Designing a minibinder for an acyl-CoA thioesterase

The target is an acyl-CoA thioesterase from Burkholderiales, a type of enzyme that hydrolyzes acyl-CoA thioesters. The site combines an exposed strand edge with a nearby helix and loops.

Target sequence: MRLDIPEHKILVHELSMPIMWGDMDALGHVNNTVYFKYMEQARVTWIEAISGSVDGRDEGPVIANAFFNFYRPLVFPGDLVVKLYVADPGRTSIDTFVTIERSDEPGSPYAAGGATLVWVSSAEGRPVPLPEPIRALKGTPALPASDAPPALPGK

Starting binder, 80 residues: SDDDWELEESYNFEVDDREVEVYILRSKDDPDLYRLVIIVRSGRTAVILTATYRNDPFFDNFTIDDLVALARSFVSSFIR

Structure prediction before any mutation:
């Protein structure tokens, strides 16, 4: 199971959003569970943009695994940017990765994470091929490492 | 298991009729560094969530309510 951001990846989406005061915990920073919501929002927004609404479709993505590494606490006020990347597209699966930055500190992630997505048919309960817009990414060259992956927290 | 981690705590409970296993690991090399592993099982499938964090005043520990909320969000993620 991958727990880090790869060097060779494709930026597919950016989502900017305010840091919500309601997401602060008693210690005065964003609760760690909220970071998974930021990743989910970026993913859903991306899929909506490339294939339209996911609701009511037989085929859609499920998460096989997810991870986050927390580097520095996010605190209200401010704006954050979720950068969504993809790597290693397969026939039915693709790896996704995110970095969470403050908009006023570009290139300095506060957290990084990812999720492996598998497209499945709900009616058949089986994996299905990736949607065409995602399959087309196999021919896209990897972006230069201008946003080098952050090191994992700890030692 | 991971080379540098040892088990501190574990929990087992159900969310929406799915078995949830939770493991809290502590780094052998850095005793302030923790890793949370949540496994949500449904039949023959499982979803694994992993988070790495420090136990200090700048990072939350995960409460039981946090673990239930995370597990529930993964149970409902099939369409998204």
């Amino acid at each position: 199971m991958r727990l880090d951001i790869p060097e060779h990846k494709i930026l597919v989406h950016e989502l900017s959003m305010p840091i919500m005061w309601g997401d602060m915990d008693a210690l005065g920073h964003v609760n760690n569970t909220v970071y998974f919501k930021y990743m989910e929002q970026a993913r859903v927004t991306w899929i909506e943009a490339i294939s339209g609404s996911v609701d009511g479709r037989d085929e859609g993505p499920v998460i096989a695994n997810a991870f986050f590494n927390f580097y520095r606490p996010l605190v209200f006020p401010g704006d954050l940017v979720v950068k969504l990347y993809v790597a290693d597209p397969g026939r039915t699966s693709i790896d996704t990765f995110v970095t969470i930055e403050r908009s006023d500190e570009p290139g300095s992630p506060y957290a990084a994470g990812g999720a492996t997505l598998v497209w499945v048919s709900s009616a058949e309960g089986r994996p299905v091929p990736l949607p065409e817009p995602i399959r087309a990414l196999k021919g896209t060259p990897a972006l230069p490492a201008s946003d080098a992956p952050p090191a994992l927290p700890g030692k | 298991s991971d080379d540098d981690w040892e088990l501190e705590e574990s929990y087992n409970f159900e969310v929406d009729d799915r078995e949830v296993e939770v493991y809290i690991l502590r780094s052998k090399d850095d005793p302030d560094l923790y890793r949370l592993v949540i496994i949500v099982r449904s039949g023959r499938t499982a979803v694994i969530l992993t988070a790495t964090y420090r136990n200090d005043p700048f990072f939350d520990n995960f409460t039981i309510d946090d673990l239930v909320a995370l597990a529930r969000s993964f149970v409902s993620s099939f369409i998204r």

Every structure here is computed, and each effect comes from a model's assessment of the interface, not from measurement. Each candidate is made from and compared with the reference, the best design so far. Swaps always name binder residues.

1. L25, in the binder's second strand, makes no lasting target contact. What's the predicted binding verdict on L25Y? Favorable: stronger binding, and this becomes the reference. The tyrosine makes no lasting contact either. Elsewhere, binder T52 settles against target N69, while binder A51 leaves target F36 and binder I48 loses its backbone bond to target A64. These changes don't clearly explain the gain.

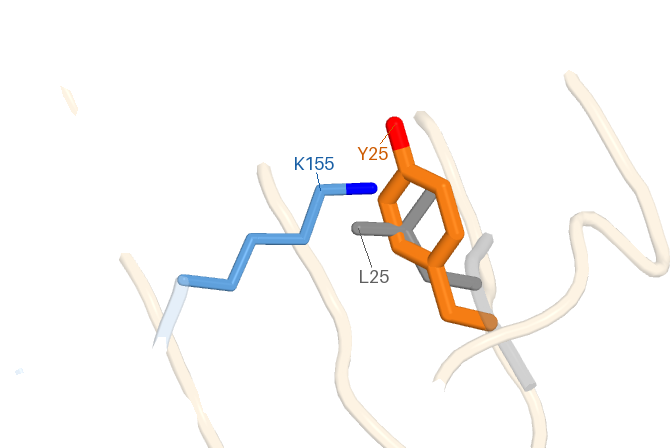
L25Y near target K155, with the old side chain gray, the new one orange and the target blue. Each close-up shows one of several predicted models, with close polar atoms joined by dashes; the text follows the consensus of the predictions, so the two can differ.

2. Binder loop residue D60 lies against target L27 and the like-charged D25, and its backbone bonds to target N32. Is D60S predicted to gain affinity? No, affinity is about unchanged, and the reference stays. Serine keeps the backbone bond and hydrogen-bonds to D25. Relief from charge repulsion may be offset by lost packing.

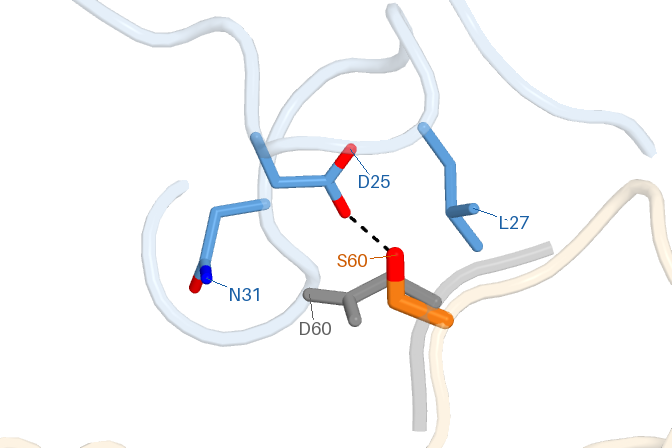
D60S with target D25, L27 and N31.

3. T52, in the binder's fourth strand, pairs its backbone with target F68 and F70 and hydrogen-bonds to target N69. Does T52L make the modelled binding better? No, it binds worse, and the model cannot place the binder reliably. Leucine lacks threonine's hydroxyl, which probably matters beside the polar N69.

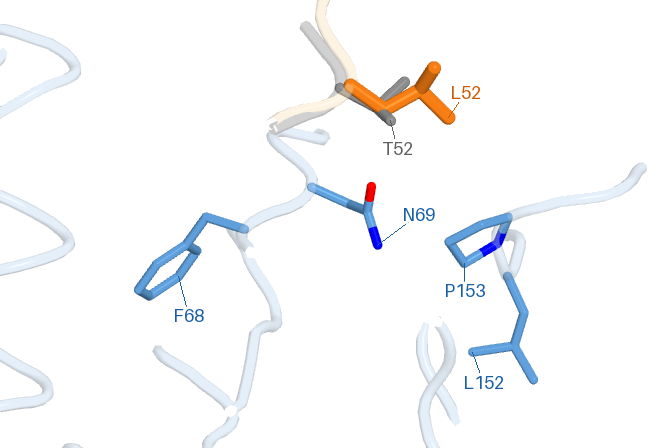
T52L with target F68 and N69.

4. The backbone of fourth-strand I48 bonds to target A66, while binder D60 sits by target D25, L27 and N32. What's the predicted verdict on I48F/D60S? Unfavorable: weaker binding. The A66 bond survives, and serine again bonds to D25. Since D60S alone is neutral, I48F is the likely cause, perhaps because the ring suits this strand less well than isoleucine.

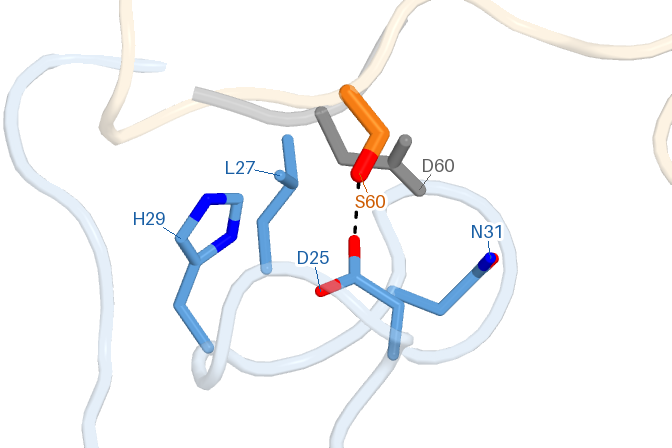
The D60S swap of I48F/D60S, with target D25, L27, H29 and N31.

5. W5, in the binder's first strand, rests on target P153, and binder T52 engages target F68, N69 and F70. Is W5Y/T52I expected to raise affinity? No, it reduces affinity sharply, leaving no dependable binding geometry. Isoleucine keeps threonine's branching but drops its hydroxyl. That may contribute, though the two swaps cannot be separated.

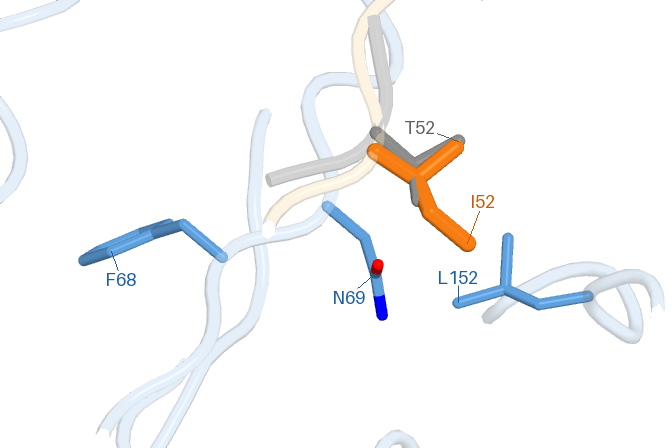
The T52I swap of W5Y/T52I, overlaid on the reference pose with target F68 and N69.

6. L33, in the binder's third strand, also touches target P153. Does L33I improve predicted binding? No, binding stays about the same, and the swap is not kept. Isoleucine loses that contact, and binder T52 no longer nestles against target N69. Neither bit of packing seems essential.

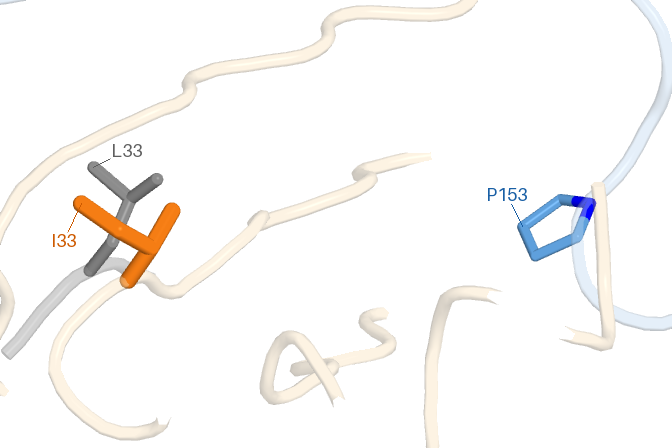
L33I with target P153.

7. Binder loop residue F58 makes a backbone hydrogen bond to target H29. What's the computed verdict on F58N? Indifferent: no real change, so the reference stands. Asparagine has no persistent target contact, while binder F78 picks up target V62. The ring at 58 appears dispensable.

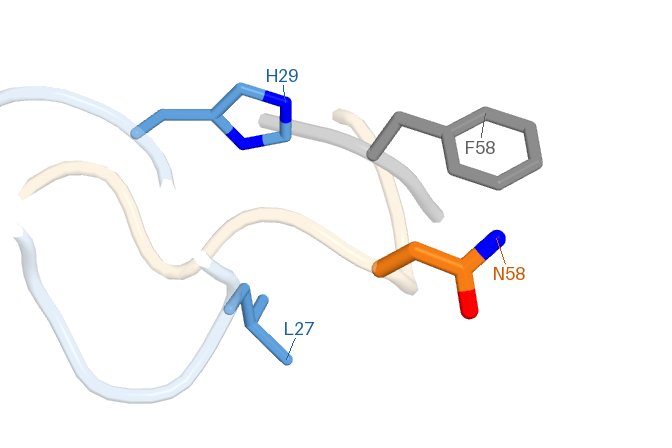
F58N with target L27 and H29.

8. Fourth-strand T50 leans on target L3 and pairs its backbone with target A66 and F68. Is T50L a predicted gain in affinity? No, it reduces affinity. Leucine keeps these contacts and adds target M1, so the contacts alone don't explain the loss. Unlike threonine, it does not branch at the beta carbon, a feature that generally favors strands.

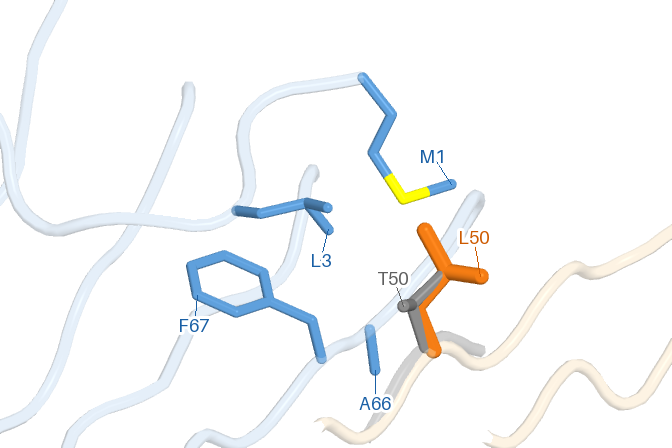
T50L with target M1, L3, A66 and F67.

9. Binder T52 holds target F68, N69 and F70, and F74, in the binder's helix, lies against target I63 and A66. Does T52E/F74Y bind better in the model? No, it binds worse, and the binder shifts position. Glutamate retains only the F68 backbone pairing, while tyrosine adds contact with target F36. Weakened strand pairing is a plausible cause, but neither swap is isolated.

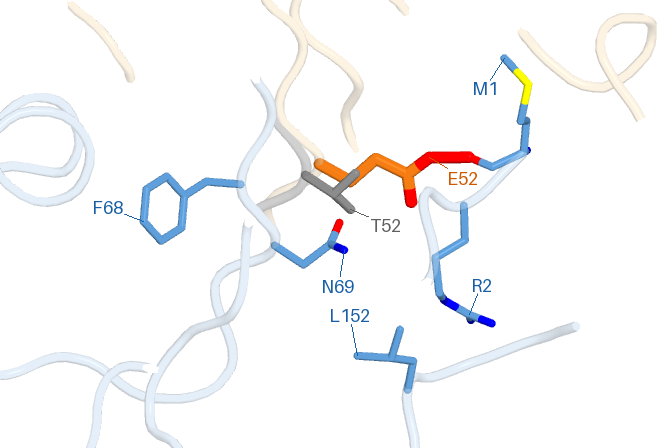
The T52E swap of T52E/F74Y, with target M1, R2, F68 and N69.

10. S77, in the loop after the binder's helix, only grazes target E40, V62 and I63. What's the predicted verdict on S77L? Unfavorable: weaker binding. Leucine presses against E40, and a greasy side chain probably makes a poor neighbor for that carboxylate.

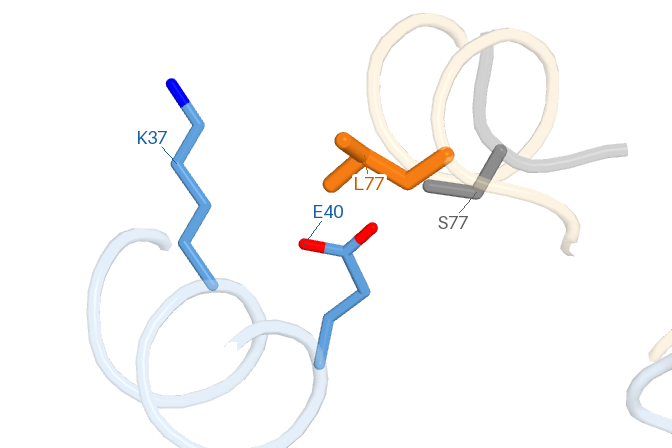
S77L with target K37 and E40, the earlier binder overlaid on the new pose.

11. In the binder's fourth strand, A51 lightly brushes target F36, F68 and F70, and Y53 lies on target F70. Is A51F/Y53W expected to gain affinity? No, affinity falls steeply, and the model finds no convincing placement. Two larger side chains may overcrowd this aromatic patch, though either could be responsible.

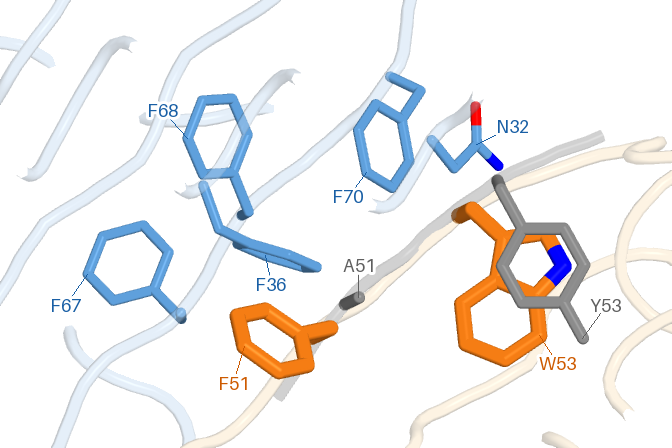
A51F/Y53W with target F36, F68 and F70.

12. L70, in the binder's helix, sits against T33 and F36 of the target's helix. Does L70G make predicted binding better? No, it binds far worse, with no reliable docked arrangement. Glycine removes the hydrophobic contact and tends to destabilize helices, and both effects may count.

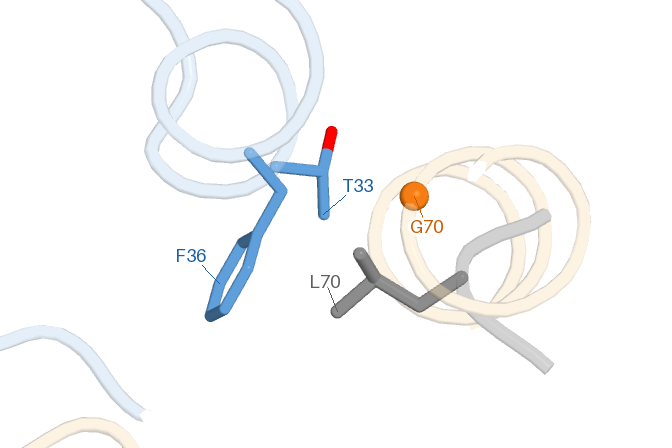
L70G with target T33 and F36.

13. Binder A51 has only faint contact with target F36, F68 and F70. What's the modelled verdict on A51G? Unfavorable: much weaker binding, and the binder's position becomes uncertain. Glycine may loosen the pairing strand or leave a small cavity. Alongside candidate 11, this suggests that alanine is about the size that fits.

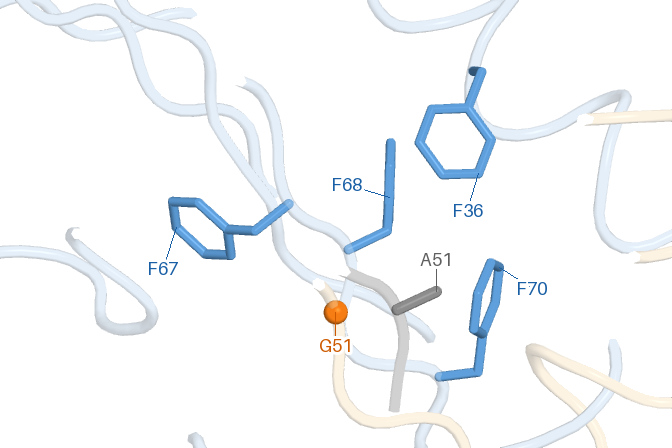
A51G overlaid on the reference pose, with target F36, F68 and F70.

14. Binder W5 rests its broad ring on target P153. Is W5V predicted to increase affinity? No, it reduces affinity. Valine loses touch with the target and the binder shifts, although binder I48 regains its backbone bond to target A64. The tryptophan may help set the binder's orientation.

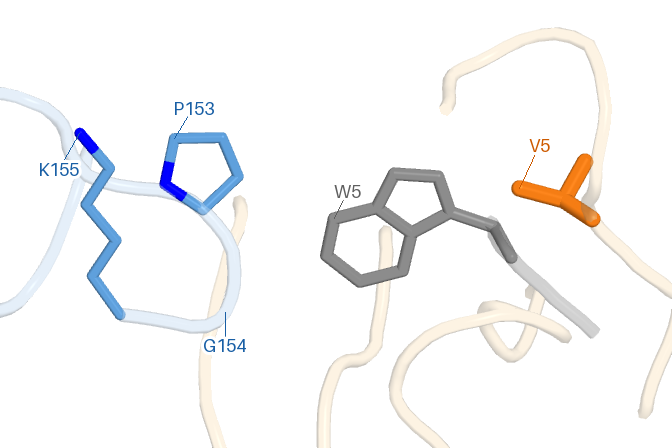
W5V with target P153, G154 and K155.

15. Binder T50 touches target L3, between backbone partners A66 and F68 on the target's strand. Does T50V improve computed binding? Yes, binding goes up, and this becomes the reference. Valine preserves those contacts and adds target M1, while binder F78 gains target S122. Leucine reaches M1 too yet fares worse, so the benefit probably lies in combining a nonpolar surface with threonine's compact, branched shape.

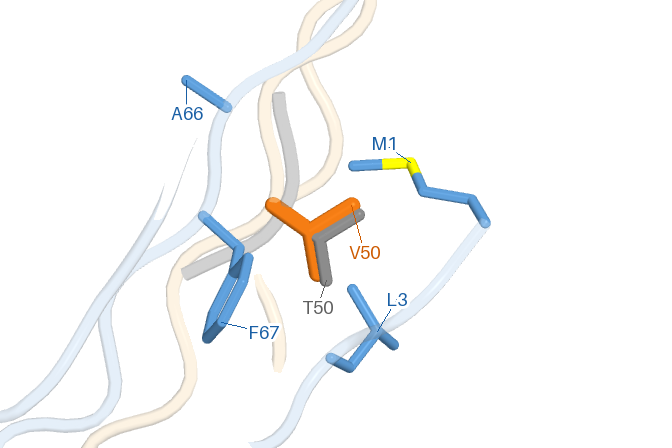
T50V with target M1, L3, A66 and F67.

16. Fourth-strand L49 contacts target F36, and binder loop residue F59 contacts target P73. What's the predicted verdict on L49V/F59Y? Favorable: much stronger binding, and both swaps enter the reference. Valine still meets F36. Tyrosine lies against target D25 and L27 instead of P73 and hydrogen-bonds to D25, while binder N61 gains a backbone bond to target N32. Better loop anchoring and valine's preference for strands could both contribute, and neither swap is tested alone.

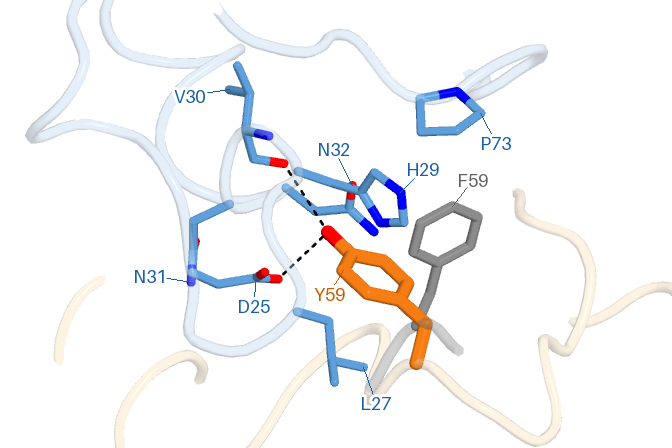
The F59Y swap of L49V/F59Y, with target D25, L27, N32 and P73.

17. In the same binder loop, F58 now just skims target L27, while F62 lies against target N32, T33 and F70. Is F58L/F62L an expected gain in affinity? No, affinity drops greatly. L58 meets target H29 and binder V49 adds target A66, but L62 only brushes target N31 and T33. Binder N61 loses its bond to N32, and binder D66 leaves T33. The earlier tolerance of F58N points toward F62L as the cause, without proving it.

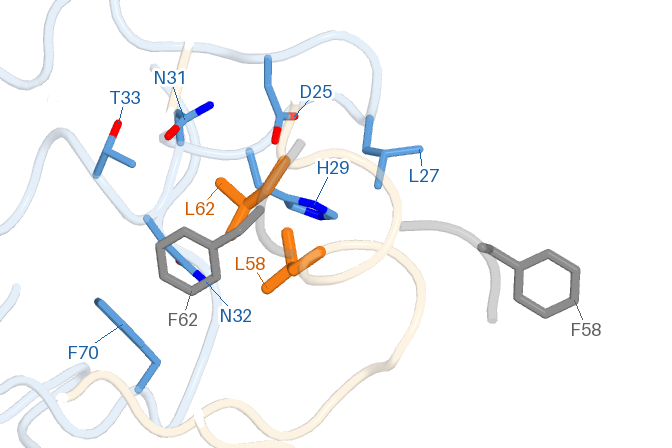
F58L/F62L with target L27, H29, N32, T33 and F70.

The best design is candidate 16, carrying L25Y/L49V/T50V/F59Y. It has a confidently modelled interface and is predicted to bind far better than the start.

Final sequence: SDDDWELEESYNFEVDDREVEVYIYRSKDDPDLYRLVIIVRSGRTAVIVVATYRNDPFYDNFTIDDLVALARSFVSSFIR

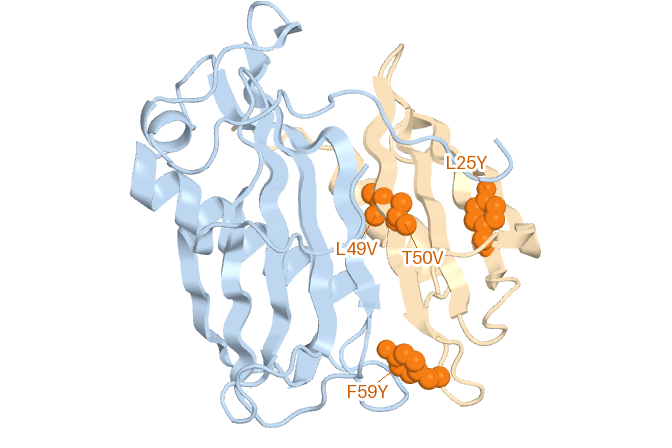
The final complex, with the target pale blue, the binder pale orange and the changed side chains as orange spheres.

The predictions favor a binder strand whose positions 48, 50 and 52 pair with the backbone of target A64, A66, F68 and F70. Beta-branched side chains suit it: isoleucine at 48, valine at 50 beside target M1 and L3, and threonine at 52 to hydrogen-bond with target N69. Alanine fits at 51, with Y53 against target F70.

Around the target's helix, the predictions favor hydrophobic cover from binder V49, F62, L70 and F74. The favored loop offers target D25 a hydrogen bond from tyrosine at 59, a swap supported only together with L49V. Binder W5 and Y25 are also worth keeping, though the benefit of Y25 is unexplained.

The model disfavors glycine at binder positions 51 and 70, leucine at 50, 52 or 77, and enlarging 51 and 53 together. Shrinking F62 also looks risky, while F58 and D60 each tolerate a small polar replacement.